Student: The target is an Escherichia adhesin: MKCFLLKENYSLLMLLLFSLLTHSTIAAAKKLEISINMDNEKLNQSTQNNHVLGTGYVKSDGNSYVIVSSNAEKVPGQQATYIFRGKNNPQNRIAIRLGGEGWHPDKTGLGISSRINMLSKFELYFSNNYRVNPDVYLIHLFAKEVKTD

The starting minibinder is: MKNYTLRSDDGEAIAIFPISGLFSKEEFAKFIEEILKEEPDKKRKIKNPETGEFEELDIEKLKQ

The predicted pose of the binder on its target:
């Protein structure tokens, strides 16, 4: 009788431990890291469209289908192109297009997408049709995994 | 002039990109503090411009 009760309690404890372990594993399974490296050179005087303003990297723990996007305003009629406003004066703007080898504009207009394995590079292009005023611009990007069919 | 990059572990990055770099280290530190206050429970790291590695954010070091 004593062995049977201990075995039953042990089984319940093992189920609780499995639940805790599975939750921890799920929480760590699909981490995406994104980083941005912007050029520090002066760009507001004679910068041409499609000049590379910076590079970004997305790191995953395996094969992933990823979208890189922003919550910033989108330029109407242009894919993966965002307007970032100046911190000191919100009327100041810079237009930046996301792209790069192996990245494609997302069909839903959410940004750029790619199938990546471990690490992939994307690029940020200058995409203005107007002069960029001196200010500080926050380039705020997100990387999310996309469920594929 | 250096730019600053913040990162979090939920797939977010913020590049602080100055044009015509007239901002002091203290102005950048204050600006980063404002970002942190908007989401105070979000863990963020800052990119060390000398090593290229992300490290814990230290506001007082930025002012120096």
């Amino acid at each position: 009788m004593k062995c049977f009760l201990l075995k039953e309690n042990y089984s319940l404890l093992m189920l609780l431990l499995f639940s805790l372990l599975t939750h921890s594993t799920i929480a760590a399974a699909k981490k995406l890291e994104i980083s941005i490296n912007m050029d520090n050179e002066k760009l507001n005087q004679s910068t041409q469209n499609n000049h590379v303003l910076g590079t970004g990297y997305v790191k995953s723990d395996g094969n992933s289908y990823v979208i890189v996007s922003s919550n910033a305003e989108k330029v109407p009629g242009q894919q993966a192109t965002y307007i970032f406003r100046g911190k000191n004066n919100p009327q100041n703007r810079i237009a930046i297009r996301l792209g790069g080898e192996g990245w494609h504009p997302d069909k839903t207009g959410l940004g750029i997408s790619s199938r990546i394995n471990m690490l992939s590079k994307f690029e940020l292009y200058f995409s203005n049709n107007y002069r960029v005023n001196p200010d500080v611009y926050l380039i705020h990007l997100f990387a999310k995994e996309v469920k594929t069919d | 002039m250096k730019n600053y990059t913040l990162r979090s572990d939920d797939g977010e990055a913020i590049a602080i990109f100055p044009i015509s770099g007239l901002f002091s280290k203290e102005e950048f530190a204050k600006f980063i503090e404002e970002i942190l206050k908007e989401e105070p429970d979000k863990k963020r790291k800052i990119k060390n411009p000398e090593t290229g590695e992300f490290e814990e954010l230290d506001i007082e070091k930025l002012k120096q």

Where do they meet?

Tutor: The binder's second strand pairs with the target strand running from Asp135 to Ala143. Its side chains reach target Ile34, Ile36 and Leu43 on one face, and Leu138 and His140 on the other, while a binder helix covers target Val136 and Lys87. All structures and outcomes here are computed, with nothing measured in a lab.

Student: What does Gly11Ile + Ala15Tyr + Phe31Trp do to the binder?

Tutor: Computed binding goes down. Originally, binder Gly11 and Ala15 pair with the target strand, and Phe31 rests against target Lys87, Val136 and Leu138. Larger side chains may crowd the interface, but the variant has no reliable placement to inspect.

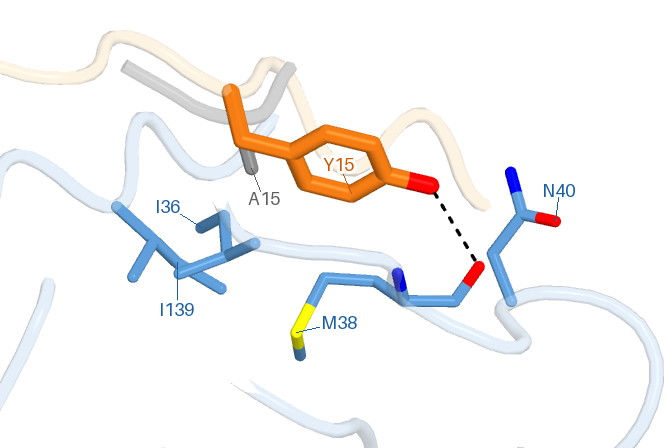
Ala15Tyr, with the old side chain gray, the new one orange, and target Ile36, Met38 and Ile139 blue. These views use one predicted model apiece and draw its polar contacts as dashes; a bond that most other predictions lack is treated as absent in the text.

Student: And Glu12Ile + Ile14Phe + Ala15Trp?

Tutor: It scores far below the start, with its position uncertain. Tryptophan may not fit where binder Ala15 meets target Ile36 and Ile139, though the other mutations also replace residues touching target His140.

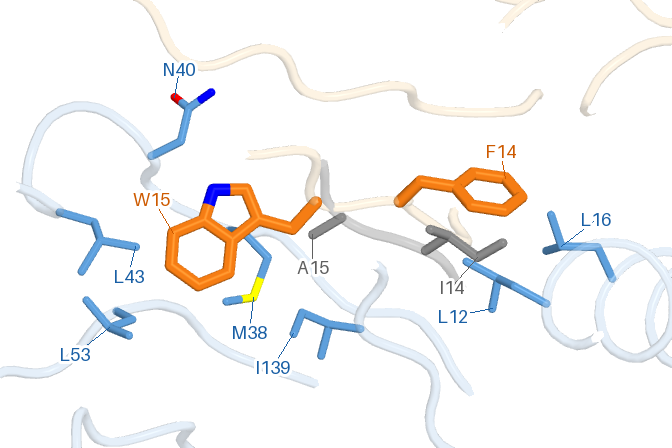
Ala15Trp and Ile14Phe, with target Met38, Leu43 and Ile139.

Student: What about Ala13Pro + Phe17Leu + Phe23Ile?

Tutor: This is expected to reduce affinity, and no dependable arrangement emerges. Binder Ala13 pairs its backbone with target Leu141, so proline's lack of an amide hydrogen is one possible cause.

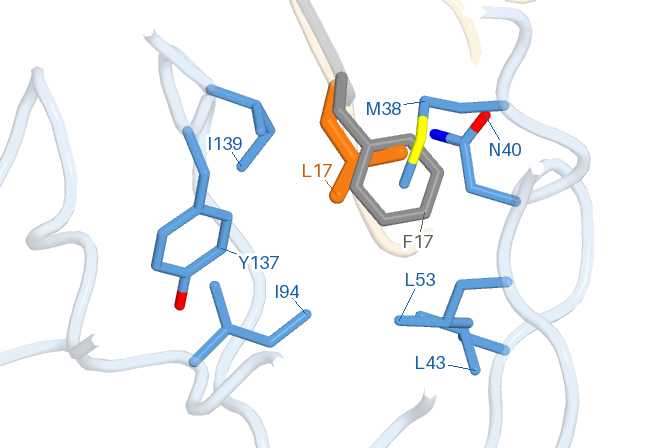
Phe17Leu, with target Met38, Leu43 and Tyr137.

Student: Ala13Trp alone?

Tutor: Computed binding drops sharply. Alanine tucks against target Ile34 and Ile36, where an indole is probably too bulky, although the variant's geometry is unresolved.

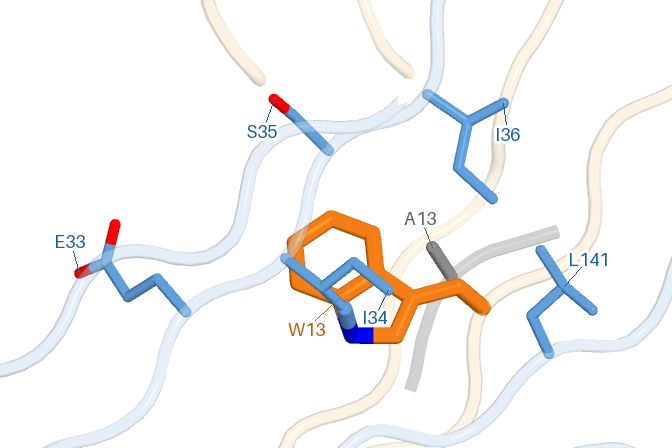
Ala13Trp, with target Ile34, Ile36 and Leu141.

Student: And Ala13Leu?

Tutor: Computed binding goes up, making this the working design. Leucine keeps the backbone bond to target Leu141 and touches Ser35 as well as Ile34 and Ile36, plausibly filling that greasy patch better. Binder Arg7 and Lys47 gain hydrogen bonds to the target backbone, while Thr5 loses its own.

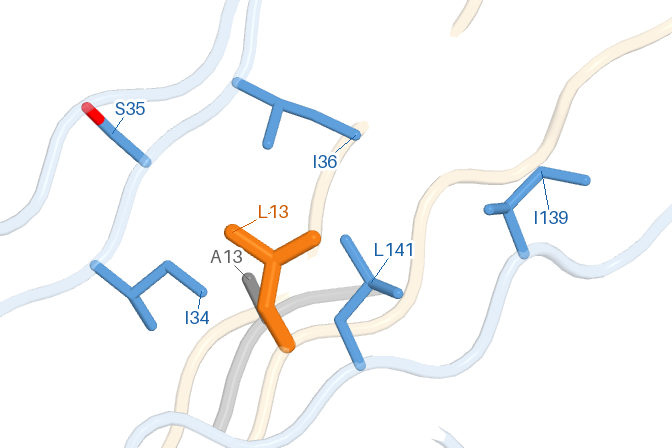
Ala13Leu, with target Ile34, Ser35 and Ile36.

Student: What does Gly11Val do on that background?

Tutor: It scores far below the working design and cannot be placed confidently. Glycine pairs with target Ala143, perhaps needing a space or backbone shape that branched valine cannot manage.

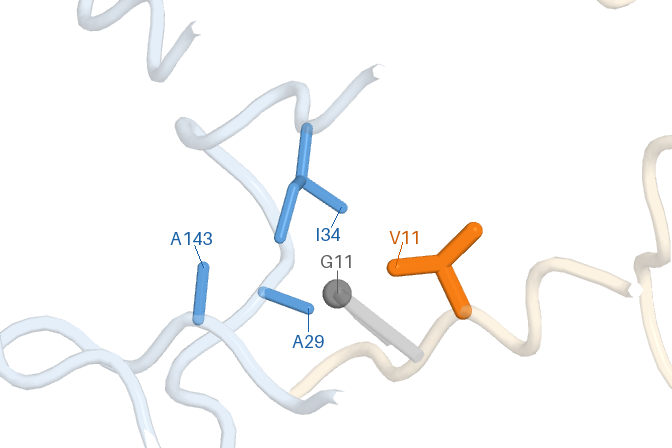
Gly11Val laid onto the earlier pose, with target Ala29, Ile34 and Ala143.

Student: How about Phe17Gln + Ser20Gly + Arg44Trp?

Tutor: It is expected to enhance affinity greatly, and all three carry forward. Gln17 gives up much of phenylalanine's packing but hydrogen-bonds to target Asn40 and still touches Leu43. Gly20 trades contact with target Pro134 for a backbone bond to Asn44. Binder position 44 makes no lasting contact either way. The new polar bonds may explain the gain, but no mutation is isolated.

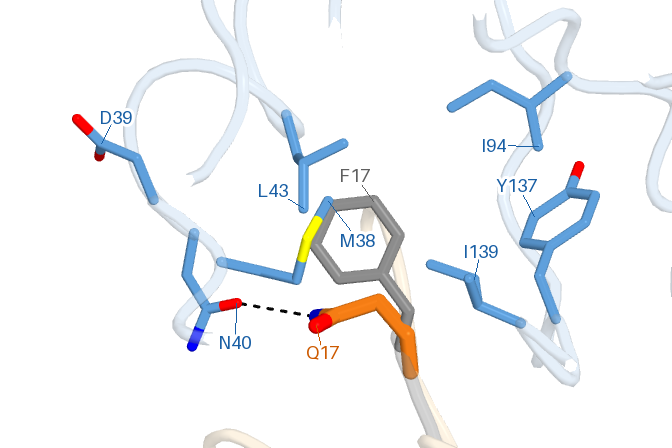
Phe17Gln, with target Asn40, Leu43 and Tyr137.

Student: Asp9Glu + Phe28Ile?

Tutor: This scores above the working design and replaces it. Neither old residue had a steady partner; now Glu9 grazes target Leu32 and Ile28 lies against Val136. Binder Glu27 also bonds to target Asn88, and binder Ile35 meets target Leu138, suggesting a better-seated helix.

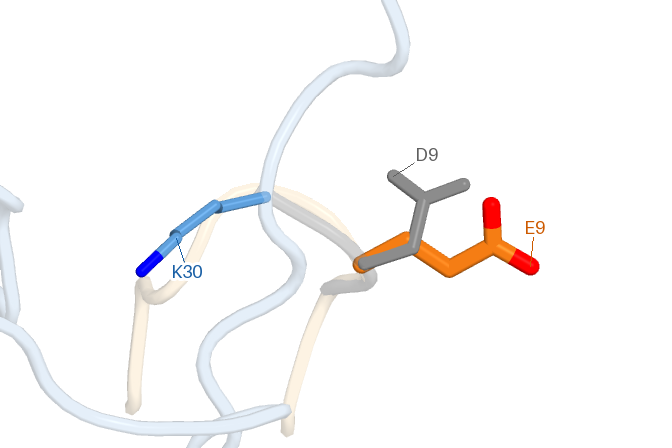
Asp9Glu, with target Lys30.

Student: What happens with Gln17Phe + Glu34Gln?

Tutor: Computed binding falls steeply. The binder shifts, position 17 leaves target Asn40 and Leu43 for Val136, and neutral Gln34 touches target Lys87 without the former salt bridge. Either loss could matter.

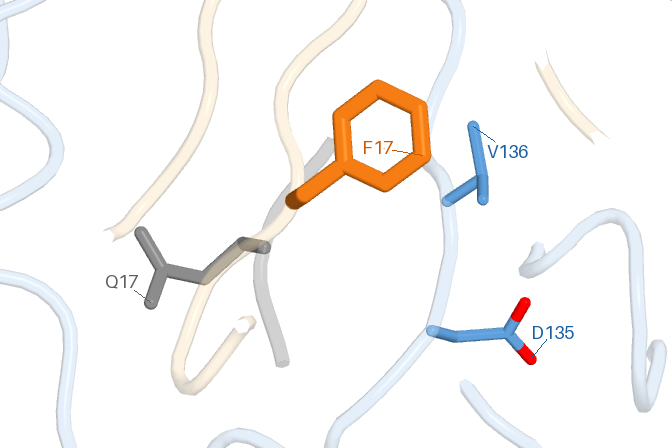
Gln17Phe, the old binder laid onto the new pose, with target Asp135 and Val136.

Student: And Leu13Glu?

Tutor: It is expected to reduce affinity greatly. Glutamate keeps leucine's neighbors and even bonds to the backbone of target Ile36, but a charge among isoleucines is probably costly. Binder Gly11 also loses its pairing with target Ala143.

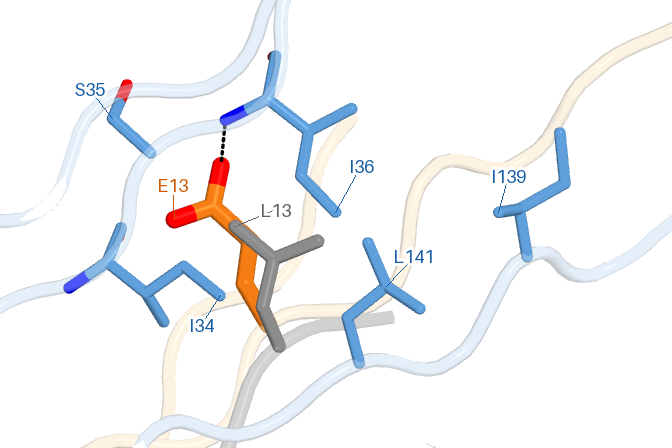
Leu13Glu, with target Ile34, Ile36 and Leu141.

Student: Gln17Arg?

Tutor: Computed binding holds level, so glutamine stays. Arginine bonds to the backbone of target Asp39 and Glu41, which may offset losing the Asn40 and Leu43 contacts.

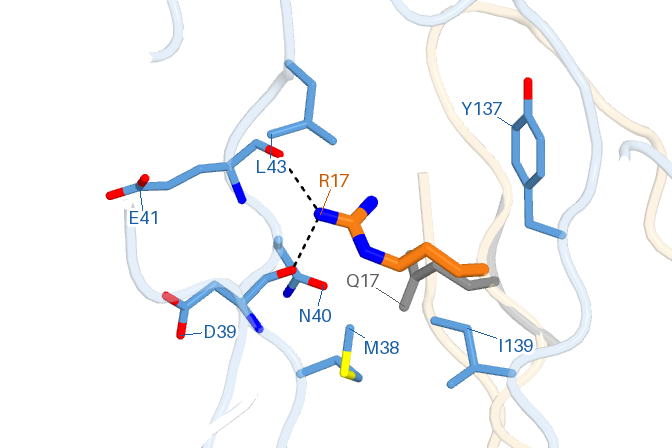
Gln17Arg, with target Asp39, Asn40 and Glu41.

Student: How does Arg7Phe + Glu12Leu + Leu13Ser fare?

Tutor: It scores far below the working design. Phe7 loses arginine's bond to the backbone of target Ile34, Leu12 loses target His140, and Ser13 bonds to target Ile34 but no longer reaches Ser35 or Ile36. The cost may be shared.

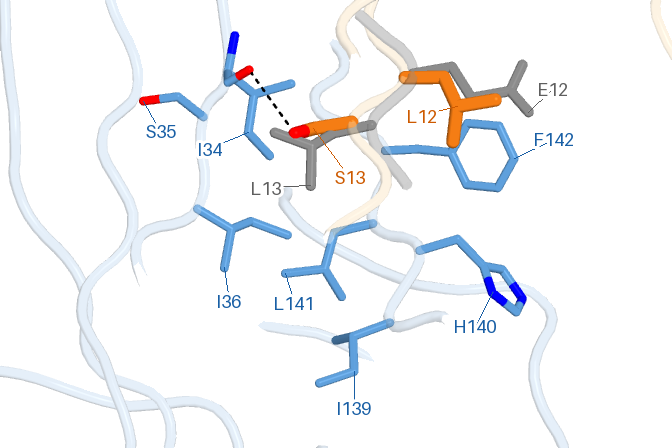
Leu13Ser and Glu12Leu, with target Ile34, Ile36, His140 and Phe142.

Student: Glu12Ala by itself?

Tutor: Predicted affinity is about unchanged, and glutamate is retained. Alanine gives up the hydrogen bond to target His140 and only brushes Phe142, so those contacts appear dispensable.

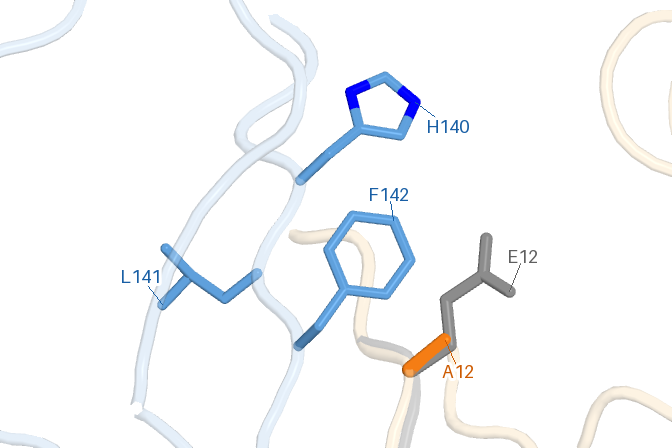
Glu12Ala, with target His140, Leu141 and Phe142.

Student: And Glu12Leu + Glu27Asn?

Tutor: Computed binding goes down. The hydrogen bonds to target His140 and Asn88 both disappear. Since alanine is tolerated at binder position 12, leucine's shape or the lost Asn88 contact seems the likelier cause.

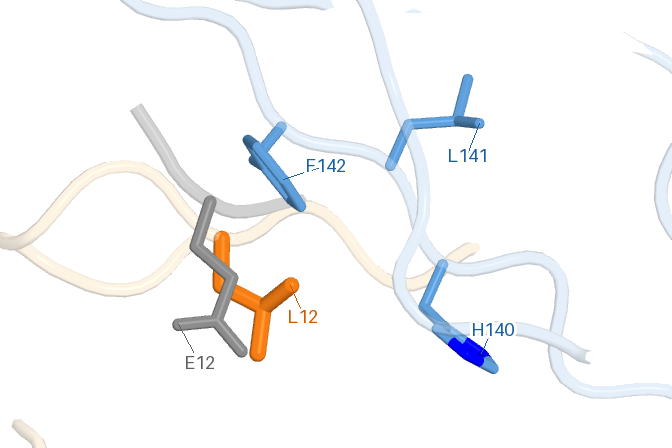
Glu12Leu, with target His140, Leu141 and Phe142.

Student: What about Leu13Glu + Ile19Val?

Tutor: It scores below the working design. Valine keeps isoleucine's contacts with target Leu43, Val132 and Tyr137 and adds Asn44. Glutamate again sits against the target isoleucines and, being harmful alone, is the main suspect.

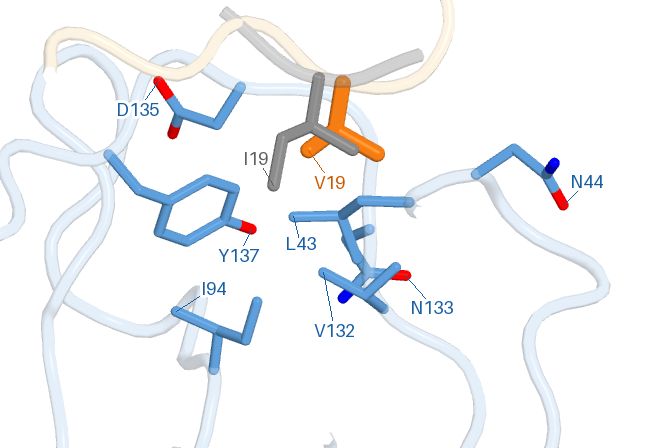
Ile19Val, with target Leu43, Asn44, Val132 and Tyr137.

Student: Asn3Arg + Gln17Asp?

Tutor: Computed binding goes down a long way. Arg3 gains bonds to target Asp39 and Asn40, but Asp17 keeps only its backbone pairing with target Tyr137. Aspartate may be too short to replace glutamine, or unwelcome near the target's acidic residues.

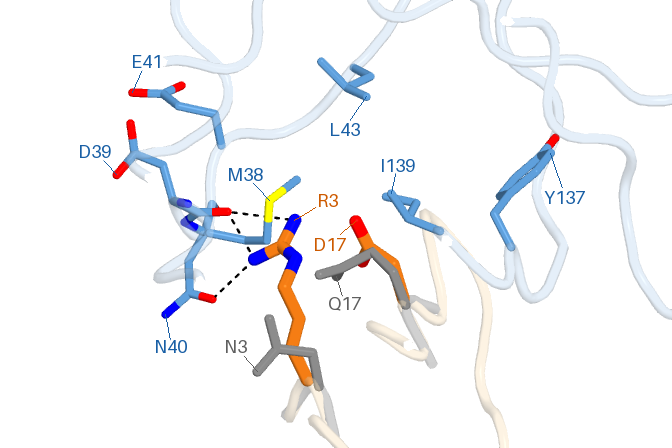
Gln17Asp and Asn3Arg, with target Asp39, Asn40, Glu41 and Leu43.

Student: And Asn3Ser?

Tutor: It scores about the same and is not adopted. Asparagine only skims target Met38 and Asn40, and serine skims Asn40, so little seems at stake.

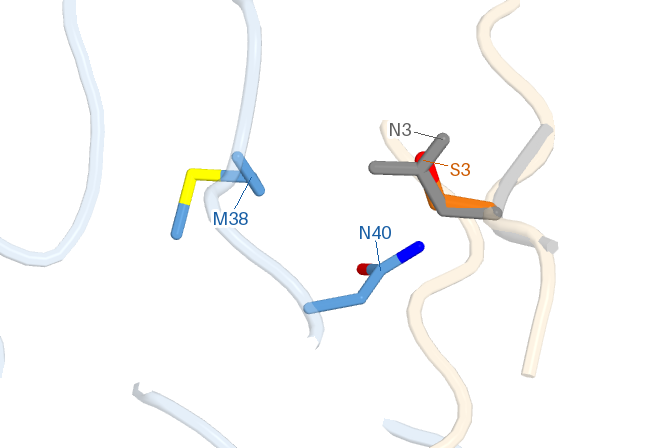
Asn3Ser, with target Met38 and Asn40.

Student: What does Leu13Ala + Ala15Asn + Phe31Ile do?

Tutor: Expected affinity hardly moves, so the working design stands. Ala13 keeps leucine's partners, Asn15 adds target Met38, and Ile31 adds target Leu138. Since leucine alone outscores alanine earlier, the other mutations may compensate.

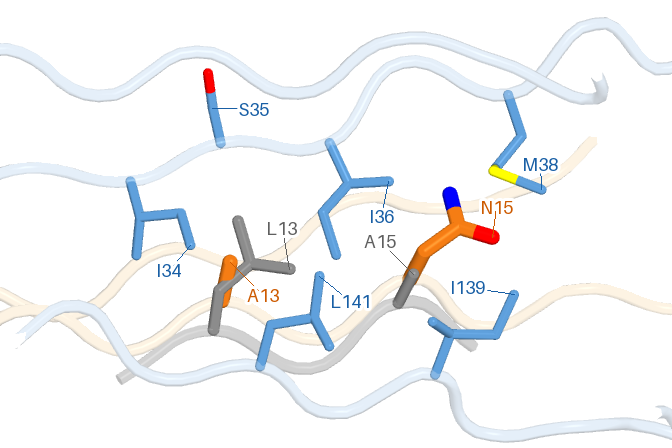
Leu13Ala and Ala15Asn, with target Ile34, Ile36 and Met38.

Student: And Gly20Lys?

Tutor: Computed binding is much the same, and glycine remains. Lysine preserves the backbone bond to target Asn44, touches Pro134 and bonds to Val132's backbone. The contacts do not explain why these additions bring no gain.

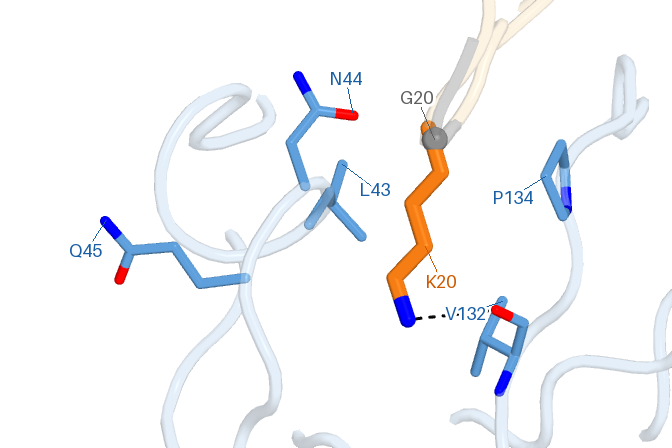
Gly20Lys, with target Asn44, Val132 and Pro134.

Student: Which design is best overall?

Tutor: The one carrying Asp9Glu + Ala13Leu + Phe17Gln + Ser20Gly + Phe28Ile + Arg44Trp, which scores far above the start and has a confidently predicted interface: MKNYTLRSEDGELIAIQPIGGLFSKEEIAKFIEEILKEEPDKKWKIKNPETGEFEELDIEKLKQ

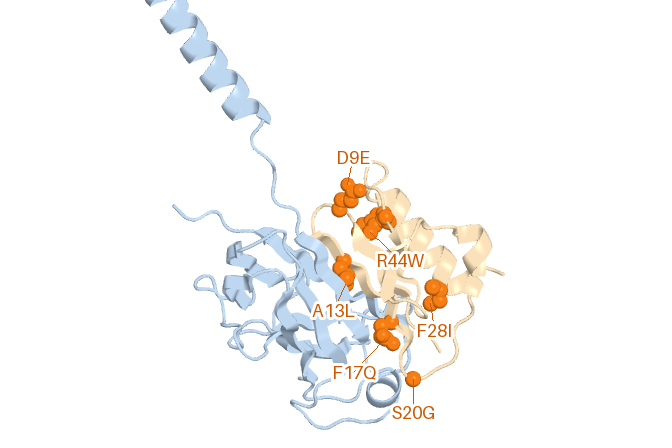
The final complex, target pale blue and binder pale orange, with side chains that differ from the start as orange spheres.

Student: So what does this target want from a binder?

Tutor: The predictions favor a strand whose positions 11, 13, 15, 17 and 19 pair with the target backbone. They prefer glycine at 11, leucine at 13 against target Ile34 and Ile36, a small residue at 15, and long, polar glutamine or arginine at 17 near target Asn40. Aliphatic Ile19 covers target Leu43 and Tyr137.

On the binder helix, the favored design sets hydrophobic residues at 28, 31 and 35 over target Val136 and Leu138, with glutamates at 27 and 34 facing target Asn88 and Lys87, though none is tested alone. Binder positions 3, 12 and 20 allow some variation.

Avoid valine at 11 and tryptophan or glutamate at 13. Combined variants also argue, less directly, against proline or serine at 13, large aromatics at 15, and phenylalanine or aspartate at 17.